A phenylalanine on one strand of the target, a GFA family protein from an unclassified Phenylobacterium, lies at the heart of a site framed by loops. The binder is a helical miniprotein of 71 residues. All structures here are model-generated, and effects on binding are predicted by scoring those interfaces, not measured.

Target sequence: MRGSCHCGRIAYTLDETPTQAIECNCSICRRRGSILAFAKPEGFHLETSRDEIAVYTWNTGVIRHQFCRTCGCAPFAEGLGPNGPMVAINLRCAEDLDLSSVTVTAFDGAHQIPGPADQP

Starting binder: SRRELLELLERLKEAFSRGDYAAFQEIYSRIEERYKDAANEIMPAYFFYIQNGHPDGFRRFLDRLIEEAAQ

Co-folded model of the target and the binder:
């Protein structure tokens, strides 16, 4: 499977095509409309220079919300899973993927991860 | 089995609570191998709650998962 931002400056391949994903309702995910699958770094191959990637951080600053500095699309985000590094893959940026073939489950992030505007 | 999954989830929660990262990783890997649906539920909770500094939220998530598996 291949994914890219709209302008193509950020591109990657996945060794395996995801069949399951989540849709998180937290403040940044609801604004991006992300449909996220999780892949191990060994199966994720970034094909572009990291110079094309901008990073937004908030809250603790730990999650790196990566996006294309030119067109603004967010194809993936790197972070940590329960047993090591993981990559969150935005399937809306996937090429030739039939999203109706993916089981999408709602994930409730909003109750535990308030946005910047919700802080006193 | 359902009983095995419950035992793994309880051990996962205990390892998390005592800060035993090596045990936590090992137990999660066993869940990932045999109970893919449970592992897929835990992954986003860990990714978002732990990295955003909400360990109590992750613990409560595990409590709910254990409760659901016990029903």
């Amino acid at each position: 499977m291949r994914g890219s931002c709209h302008c193509g400056r950020i591109a990657y391949t996945l060794d395996e095509t995801p069949t399951q994903a989540i849709e998180c309702n937290c403040s940044i995910c609801r604004r991006r409309g992300s449909i996220l699958a999780f892949a191990k770094p060994e199966g994720f191959h970034l094909e572009t220079s990291r110079d094309e990637i901008a990073v937004y951080t908030w809250n603790t600053g730990v999650i790196r919300h990566q996006f294309c500095r030119t067109c603004g699309c967010a194809p993936f985000a790197e972070g940590l899973g329960p047993n090591g590094p993981m990559v969150a893959i935005n399937l809306r940026c996937a090429e030739d993927l039939d999203l109706s073939s993916v089981t999408v489950t709602a994930f409730d992030g909003a109750h535990q991860i308030p946005g910047p505007a919700d802080q006193p | 089995s359902r009983r095995e999954l419950l035992e793994l989830l309880e051990r996962l929660k205990e390892a998390f609570s005592r800060g035993d990262y090596a045990a936590f990783q090992e137990i999660y890997s066993r869940i990932e191998e045999r109970y893919k649906d449970a592992a897929n539920e835990i992954m986003p909770a860990y990714f978002f709650y732990i990295q955003n500094g909400h360990p109590d939220g992750f613990r409560r998530f595990l409590d709910r998962l254990i409760e659901e598996a016990a029903q």

That phenylalanine is the target's Phe38, and the binder's helix 3 lies across it, while helix 2 meets the target loop carrying Pro82 and Asn83. Each candidate makes substitutions in the parent sequence, the best binder so far, and is compared with it.

## Candidate 1: Y28F/I42H

Y28F/I42H is predicted to bind much more weakly. The binder's Tyr28, in helix 2, rests against target Pro82 and Asn83, while its Ile42, in helix 3, only grazes that proline. No reliable pose emerges, so contacts cannot show whether the lost hydroxyl or the polar histidine is responsible.

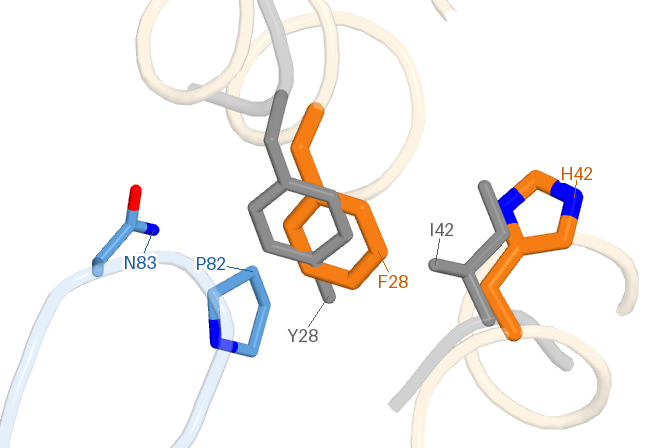
Y28F/I42H, with old side chains in gray, new ones in orange, and target Pro82 and Asn83 in blue. The close-ups each come from a single predicted structure, whose polar contacts are dashed; the description keeps to bonds found in a majority of the models.

## Candidate 2: M43P/F48W

M43P/F48W is predicted to weaken binding greatly. In helix 3, proline gives up methionine's contacts with target Phe38 and Gly81, and may also strain the helix. Tryptophan keeps target Phe107 but exchanges Cys29, Leu36 and Ile113 for Cys24. Either loss of packing could account for the result.

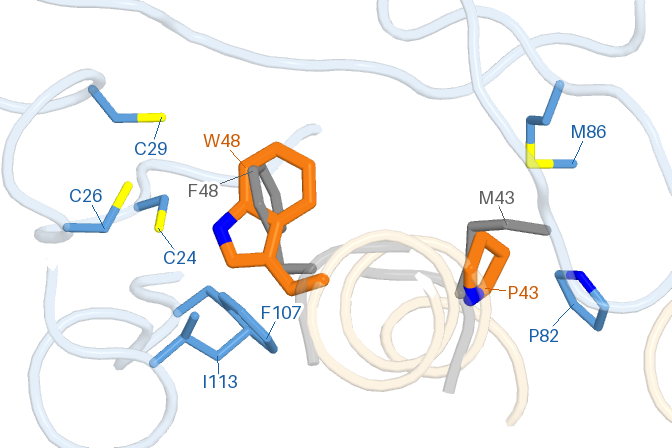
M43P/F48W near target Cys24, Pro82, Met86 and Phe107.

## Candidate 3: A45M/F47D

With A45M/F47D, the binder is predicted to bind far more weakly. Its Ala45 originally touches target Phe107, and its Phe47 fills a pocket lined by target Phe38, Ile63, Glu78, Gly79 and Ala88. Burying a carboxylate there is probably costly, though the variant cannot be placed with confidence and methionine may contribute.

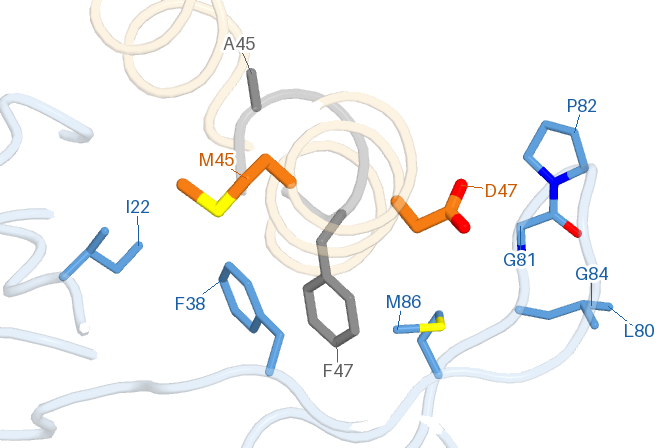
A45M/F47D with target Ile22, Phe38, Leu80 and Met86.

## Candidate 4: P44N/Y46H

P44N/Y46H is predicted to weaken binding sharply. Asparagine retains proline's contacts with target Ile22 and Phe38 but loses Phe107. Histidine preserves tyrosine's packing along target Leu80 to Pro82 and adds a hydrogen bond to the Leu80 backbone. Other losses, including the salt bridge from binder Glu32 to target Lys40, suggest a wider shift in fit.

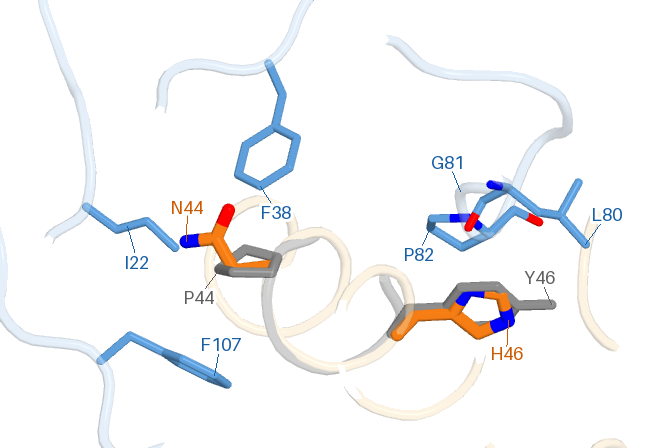
P44N/Y46H among target Ile22, Phe38, Leu80, Pro82 and Phe107.

## Candidate 5: R30Q/M43I/N52S

R30Q/M43I/N52S is predicted to leave binding about the same, and is not kept. Binder position 30, in helix 2, makes no lasting target contact either way. Isoleucine still covers target Phe38, Pro82 and Met86, and serine keeps the backbone hydrogen bond to target Asn59. The side-chain bond that asparagine makes there appears dispensable.

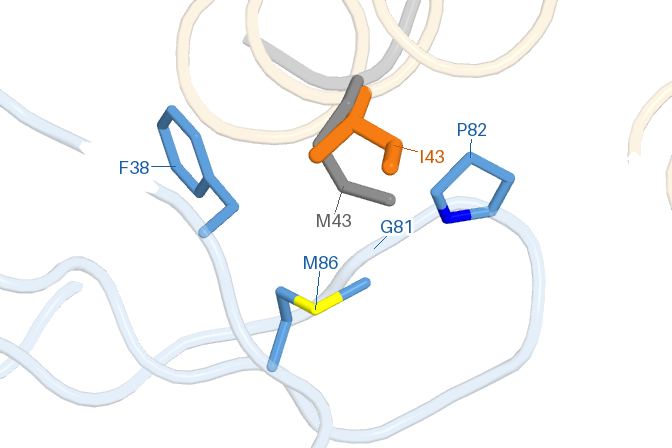
M43I beside target Phe38, Gly81, Pro82 and Met86.

## Candidate 6: F47W/H54N

For F47W/H54N, predicted binding is essentially unchanged, so the parent sequence stays. The larger indole adds target Ala77 and Met86 to the pocket contacts. Asparagine, in the loop after helix 3, keeps the hydrogen bond to the target's Gln112 backbone but loses histidine's packing on Gln112 and Ile113. Gains and losses may cancel.

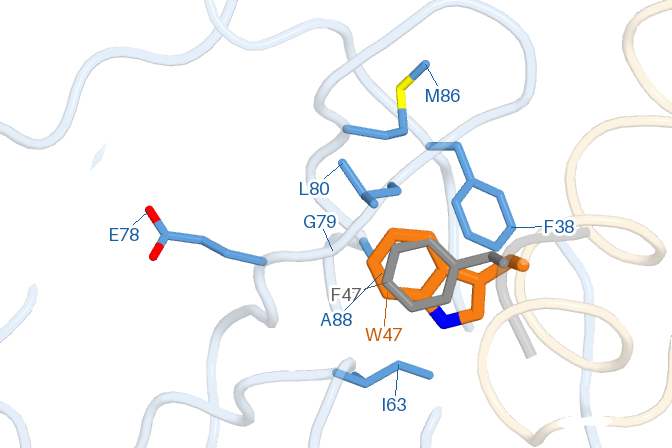
F47W among target Phe38, Ile63, Met86 and Ala88.

## Candidate 7: E32L/P44S

E32L/P44S is predicted to bind much more weakly. Leucine in helix 2 can make neither glutamate's salt bridge to target Lys40 nor its hydrogen bond to Asn83. Serine keeps only target Ile22, losing proline's contacts with the rings of Phe38 and Phe107. Both polar and nonpolar losses plausibly matter.

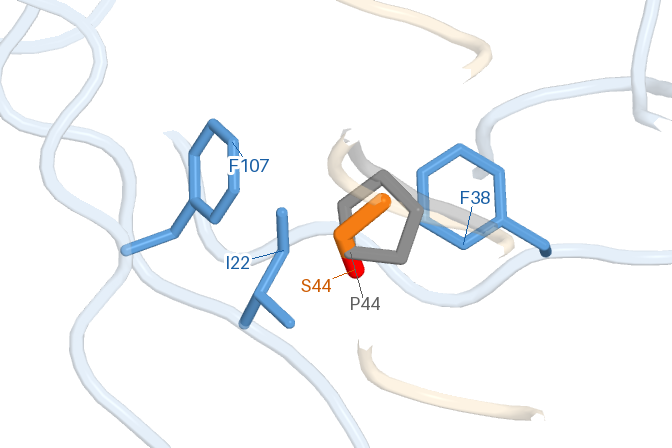
P44S with target Ile22, Phe38 and Phe107.

## Candidate 8: N52Q/H54S

N52Q/H54S is predicted to bind about as tightly as the parent sequence, which is retained. The longer glutamine preserves asparagine's contacts and also reaches target Trp58 and Ile63. Serine holds the hydrogen bond to the target's Gln112 backbone but sheds histidine's packing. Both binder positions seem to accept other polar side chains.

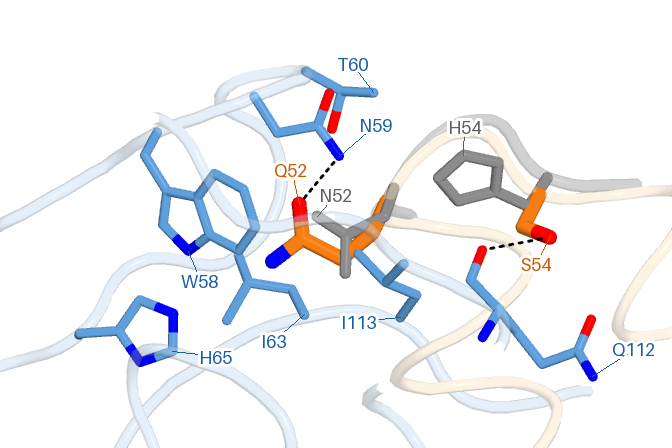
N52Q/H54S near target Trp58, Asn59, Gln112 and Ile113.

## Candidate 9: F48H/I50M/Q51E

F48H/I50M/Q51E is predicted to bind more tightly and becomes the parent sequence. Binder Glu51 leaves glutamine's contacts with target Val62, Gly79 and Leu80 to hydrogen-bond with Trp58 and His65, whose ring NH groups suit a carboxylate. Binder Met50 now covers target Val62 and Leu80, where isoleucine has no stable contact, and its backbone bonds to target Thr60.

Histidine stays against target Phe107 but trades phenylalanine's other partners for Cys24 and Cys26. The benefit may come from adding polar bonds while keeping the nonpolar patch covered, although no substitution can be credited alone.

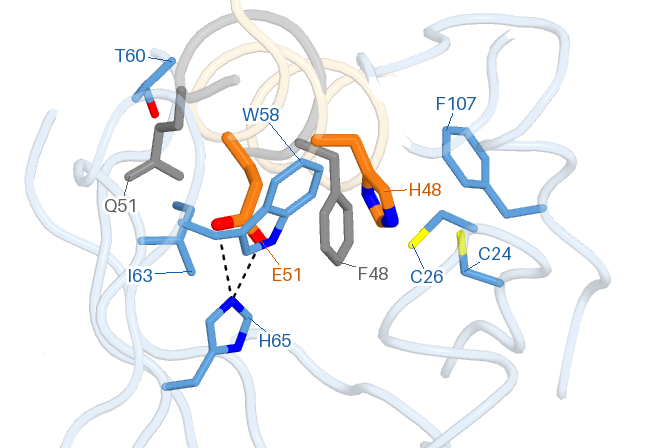
F48H/Q51E with target Cys24, Cys26, Trp58, His65 and Phe107.

## Candidate 10: Y35F/F61L

Y35F/F61L is predicted to strengthen binding, and both substitutions are carried forward. Binder position 35, in a loop, has no steady target partner before or after, and leucine in helix 4 drops phenylalanine's faint contact with target Phe107 and Gln112. Direct contacts therefore do not explain the gain. The binder may settle differently, since hydrogen bonds appear from its Ala45 backbone to target Gln112 and from its His48 to the target's Gly109 backbone.

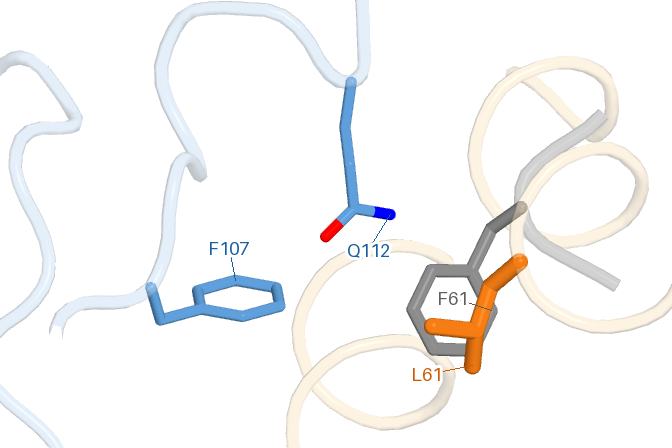
F61L near target Phe107 and Gln112.

## Candidate 11: A45Q/F47L/R60H

A45Q/F47L/R60H is predicted to bind far more weakly. Leucine loses target Ile63, Met86 and Ala88, suggesting that it underfills the pocket. Glutamine lacks alanine's backbone hydrogen bond to target Gln112, and histidine in helix 4 loses the longer arginine's bond to the target's His111 backbone.

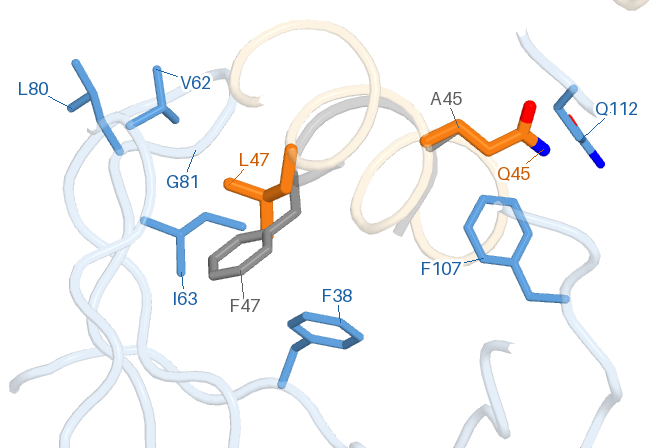
A45Q/F47L among target Phe38, Ile63, Phe107 and Gln112.

## Candidate 12: Y46F/E51P

Together, Y46F/E51P are predicted to weaken binding severely. Phenylalanine keeps tyrosine's packing along target Leu80 to Pro82. Proline removes the hydrogen bonds to target Trp58, His65 and Asn59 and may distort helix 3, making it the likelier, though unproven, cause.

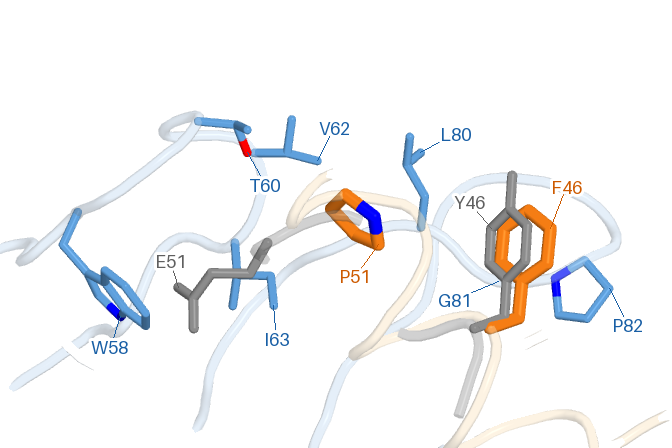
Y46F/E51P beside target Trp58, Thr60, Leu80 and Pro82.

## Candidate 13: F24P/E51L

The F24P/E51L variant is predicted to bind much more weakly. Leucine lies against target Val62, Ile63 and Leu80 but cannot hydrogen-bond to Trp58 or His65. Proline nearly abolishes phenylalanine's contact with target Pro82 and could disrupt helix 2, so either substitution might be to blame.

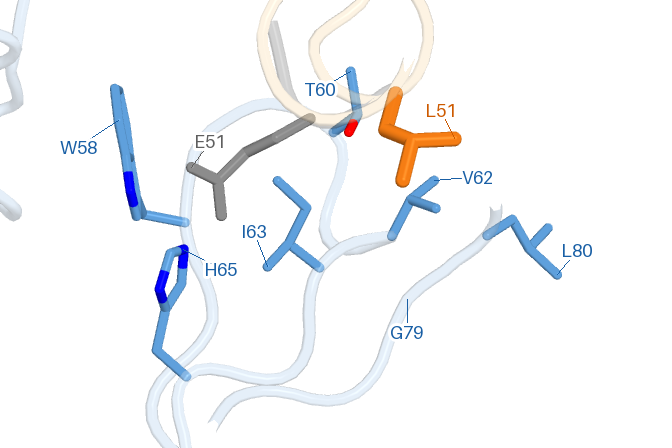
E51L with target Trp58, Val62, Ile63, His65 and Leu80.

## Candidate 14: Q25L/Y46K

Q25L/Y46K is predicted to weaken binding greatly. In the parent sequence, Gln25 of helix 2 touches target Asn83, and the binder's Tyr46 covers target Leu80, Gly81 and Pro82. A flexible, charged lysine is probably a poor replacement for that flat ring, but there is no trustworthy pose to check.

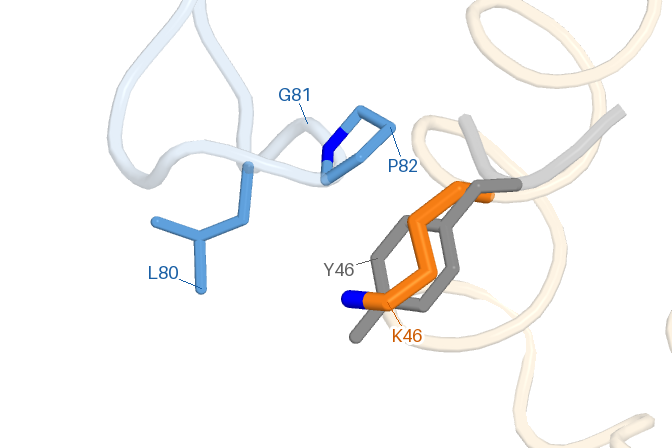
Y46K near target Leu80, Gly81 and Pro82.

## Candidate 15: A45Y/Y46H

With A45Y/Y46H, the design is predicted to bind far more weakly. The bulky new tyrosine touches target Phe107 and Gln112 but loses the backbone hydrogen bond to the latter. Histidine again bonds to the target's Leu80 backbone, this time without packing against that residue. In neither Y46H candidate does that bond seem to offset the losses.

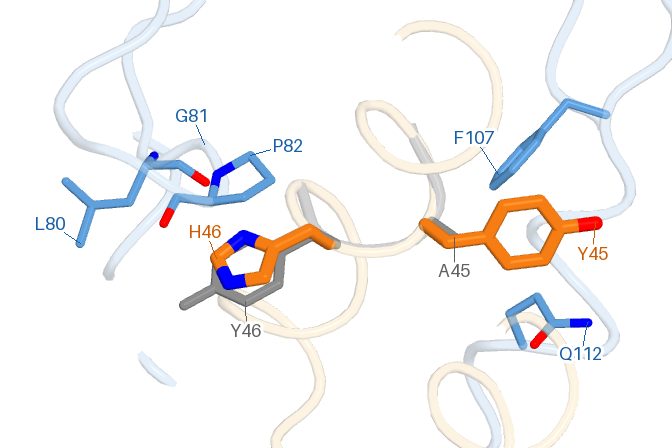
A45Y/Y46H with target Leu80, Pro82, Phe107 and Gln112.

## Candidate 16: E51Y/R60T

E51Y/R60T is predicted to weaken binding sharply. Tyrosine leans on target Ile63 and His65 and bonds to the Glu78 backbone, but forfeits glutamate's hydrogen bonds to Trp58, His65, Asn59 and Thr60. The short threonine loses arginine's link to target His111. The new contacts apparently cannot replace these polar anchors.

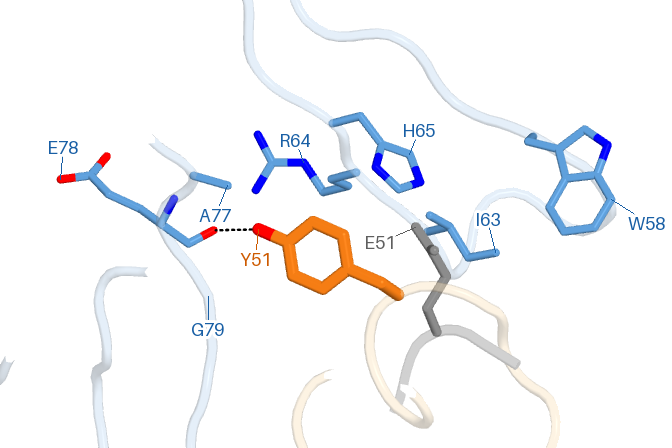
E51Y among target Trp58, Ile63, His65 and Glu78.

## Candidate 17: Q25F/F47W

Q25F/F47W is predicted to bind more tightly and becomes the parent sequence. Phenylalanine packs against target Asn83, as glutamine does. Tryptophan retains the existing pocket contacts and adds target Ala77, Glu78 and Leu80. A fuller pocket is a plausible reason, but F47W with H54N makes no predicted difference in candidate 6, so the accompanying substitution or the changed background may matter.

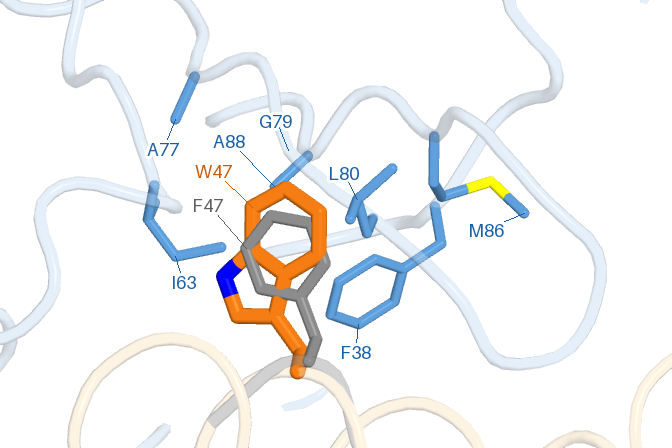
F47W among target Phe38, Ile63, Ala77, Leu80 and Met86.

## Candidate 18: E32D/M43L

E32D/M43L is predicted to bind more weakly and is not kept. Aspartate preserves the charge but seems too short, only brushing target Lys40 and Asn83. Leucine holds target Phe38 but loses Gly81, Pro82 and Met86. Isoleucine keeps the latter two in candidate 5, suggesting that shape matters as well as hydrophobicity.

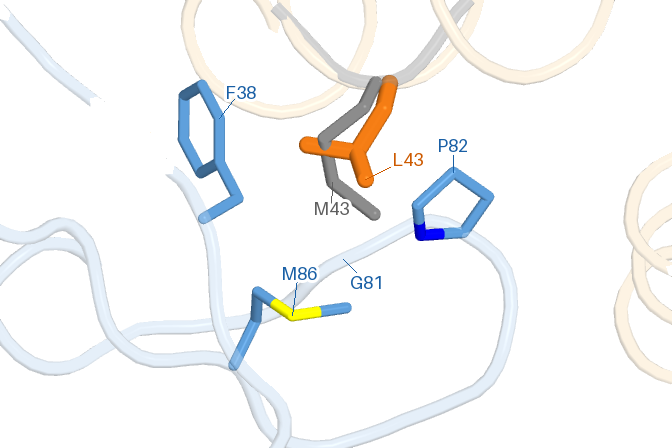
M43L beside target Phe38, Gly81, Pro82 and Met86.

## The final design

Candidate 17 is the best overall. It carries Q25F/Y35F/F47W/F48H/I50M/Q51E/F61L, has a confidently modelled interface, and is predicted to bind much more tightly than the starting binder.

Final binder: SRRELLELLERLKEAFSRGDYAAFFEIYSRIEERFKDAANEIMPAYWHYMENGHPDGFRRLLDRLIEEAAQ

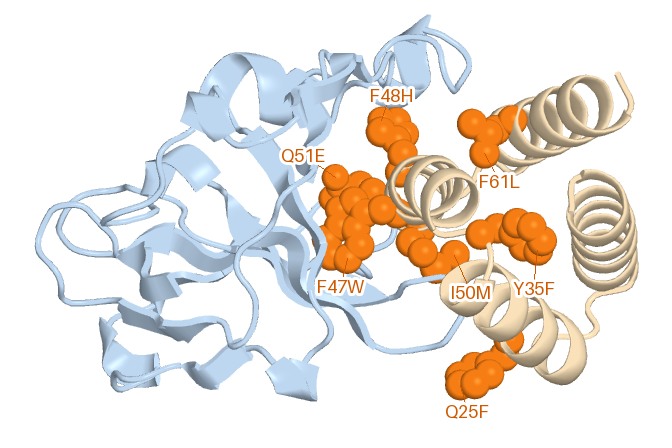
The final complex, with the target in pale blue, the binder in pale orange, and side chains that differ from the start as orange spheres.

## What this target wants

The predictions favor an interface carried by binder helix 3. Position 47 suits a large aromatic, phenylalanine or tryptophan, in the pocket beside target Phe38. Position 51 suits glutamate, bonding to target Trp58 and His65, accompanied by binder Met50 over target Val62 and Leu80 and binder His48 against target Phe107.

Around these, the favored binders have methionine or isoleucine at 43, proline at 44, a small alanine at 45, and tyrosine at 46 against the target's Pro82 loop. Helix 2 meets that loop with aromatics at 24 and 28, and its Glu32 reaches target Lys40. Binder Arg60 bonds to the target backbone near Gln112, while positions 52 and 54 appear tolerant of polar alternatives. The binder's Phe35 and Leu61 are favored as a pair despite making no steady target contact.

The predictions argue against a charged or smaller side chain at binder position 47, histidine or lysine at 46, bulk at 45, new prolines within helices, and replacing Glu32, Pro44, Glu51 or Arg60. Because every candidate combines substitutions, each of these preferences remains an inference.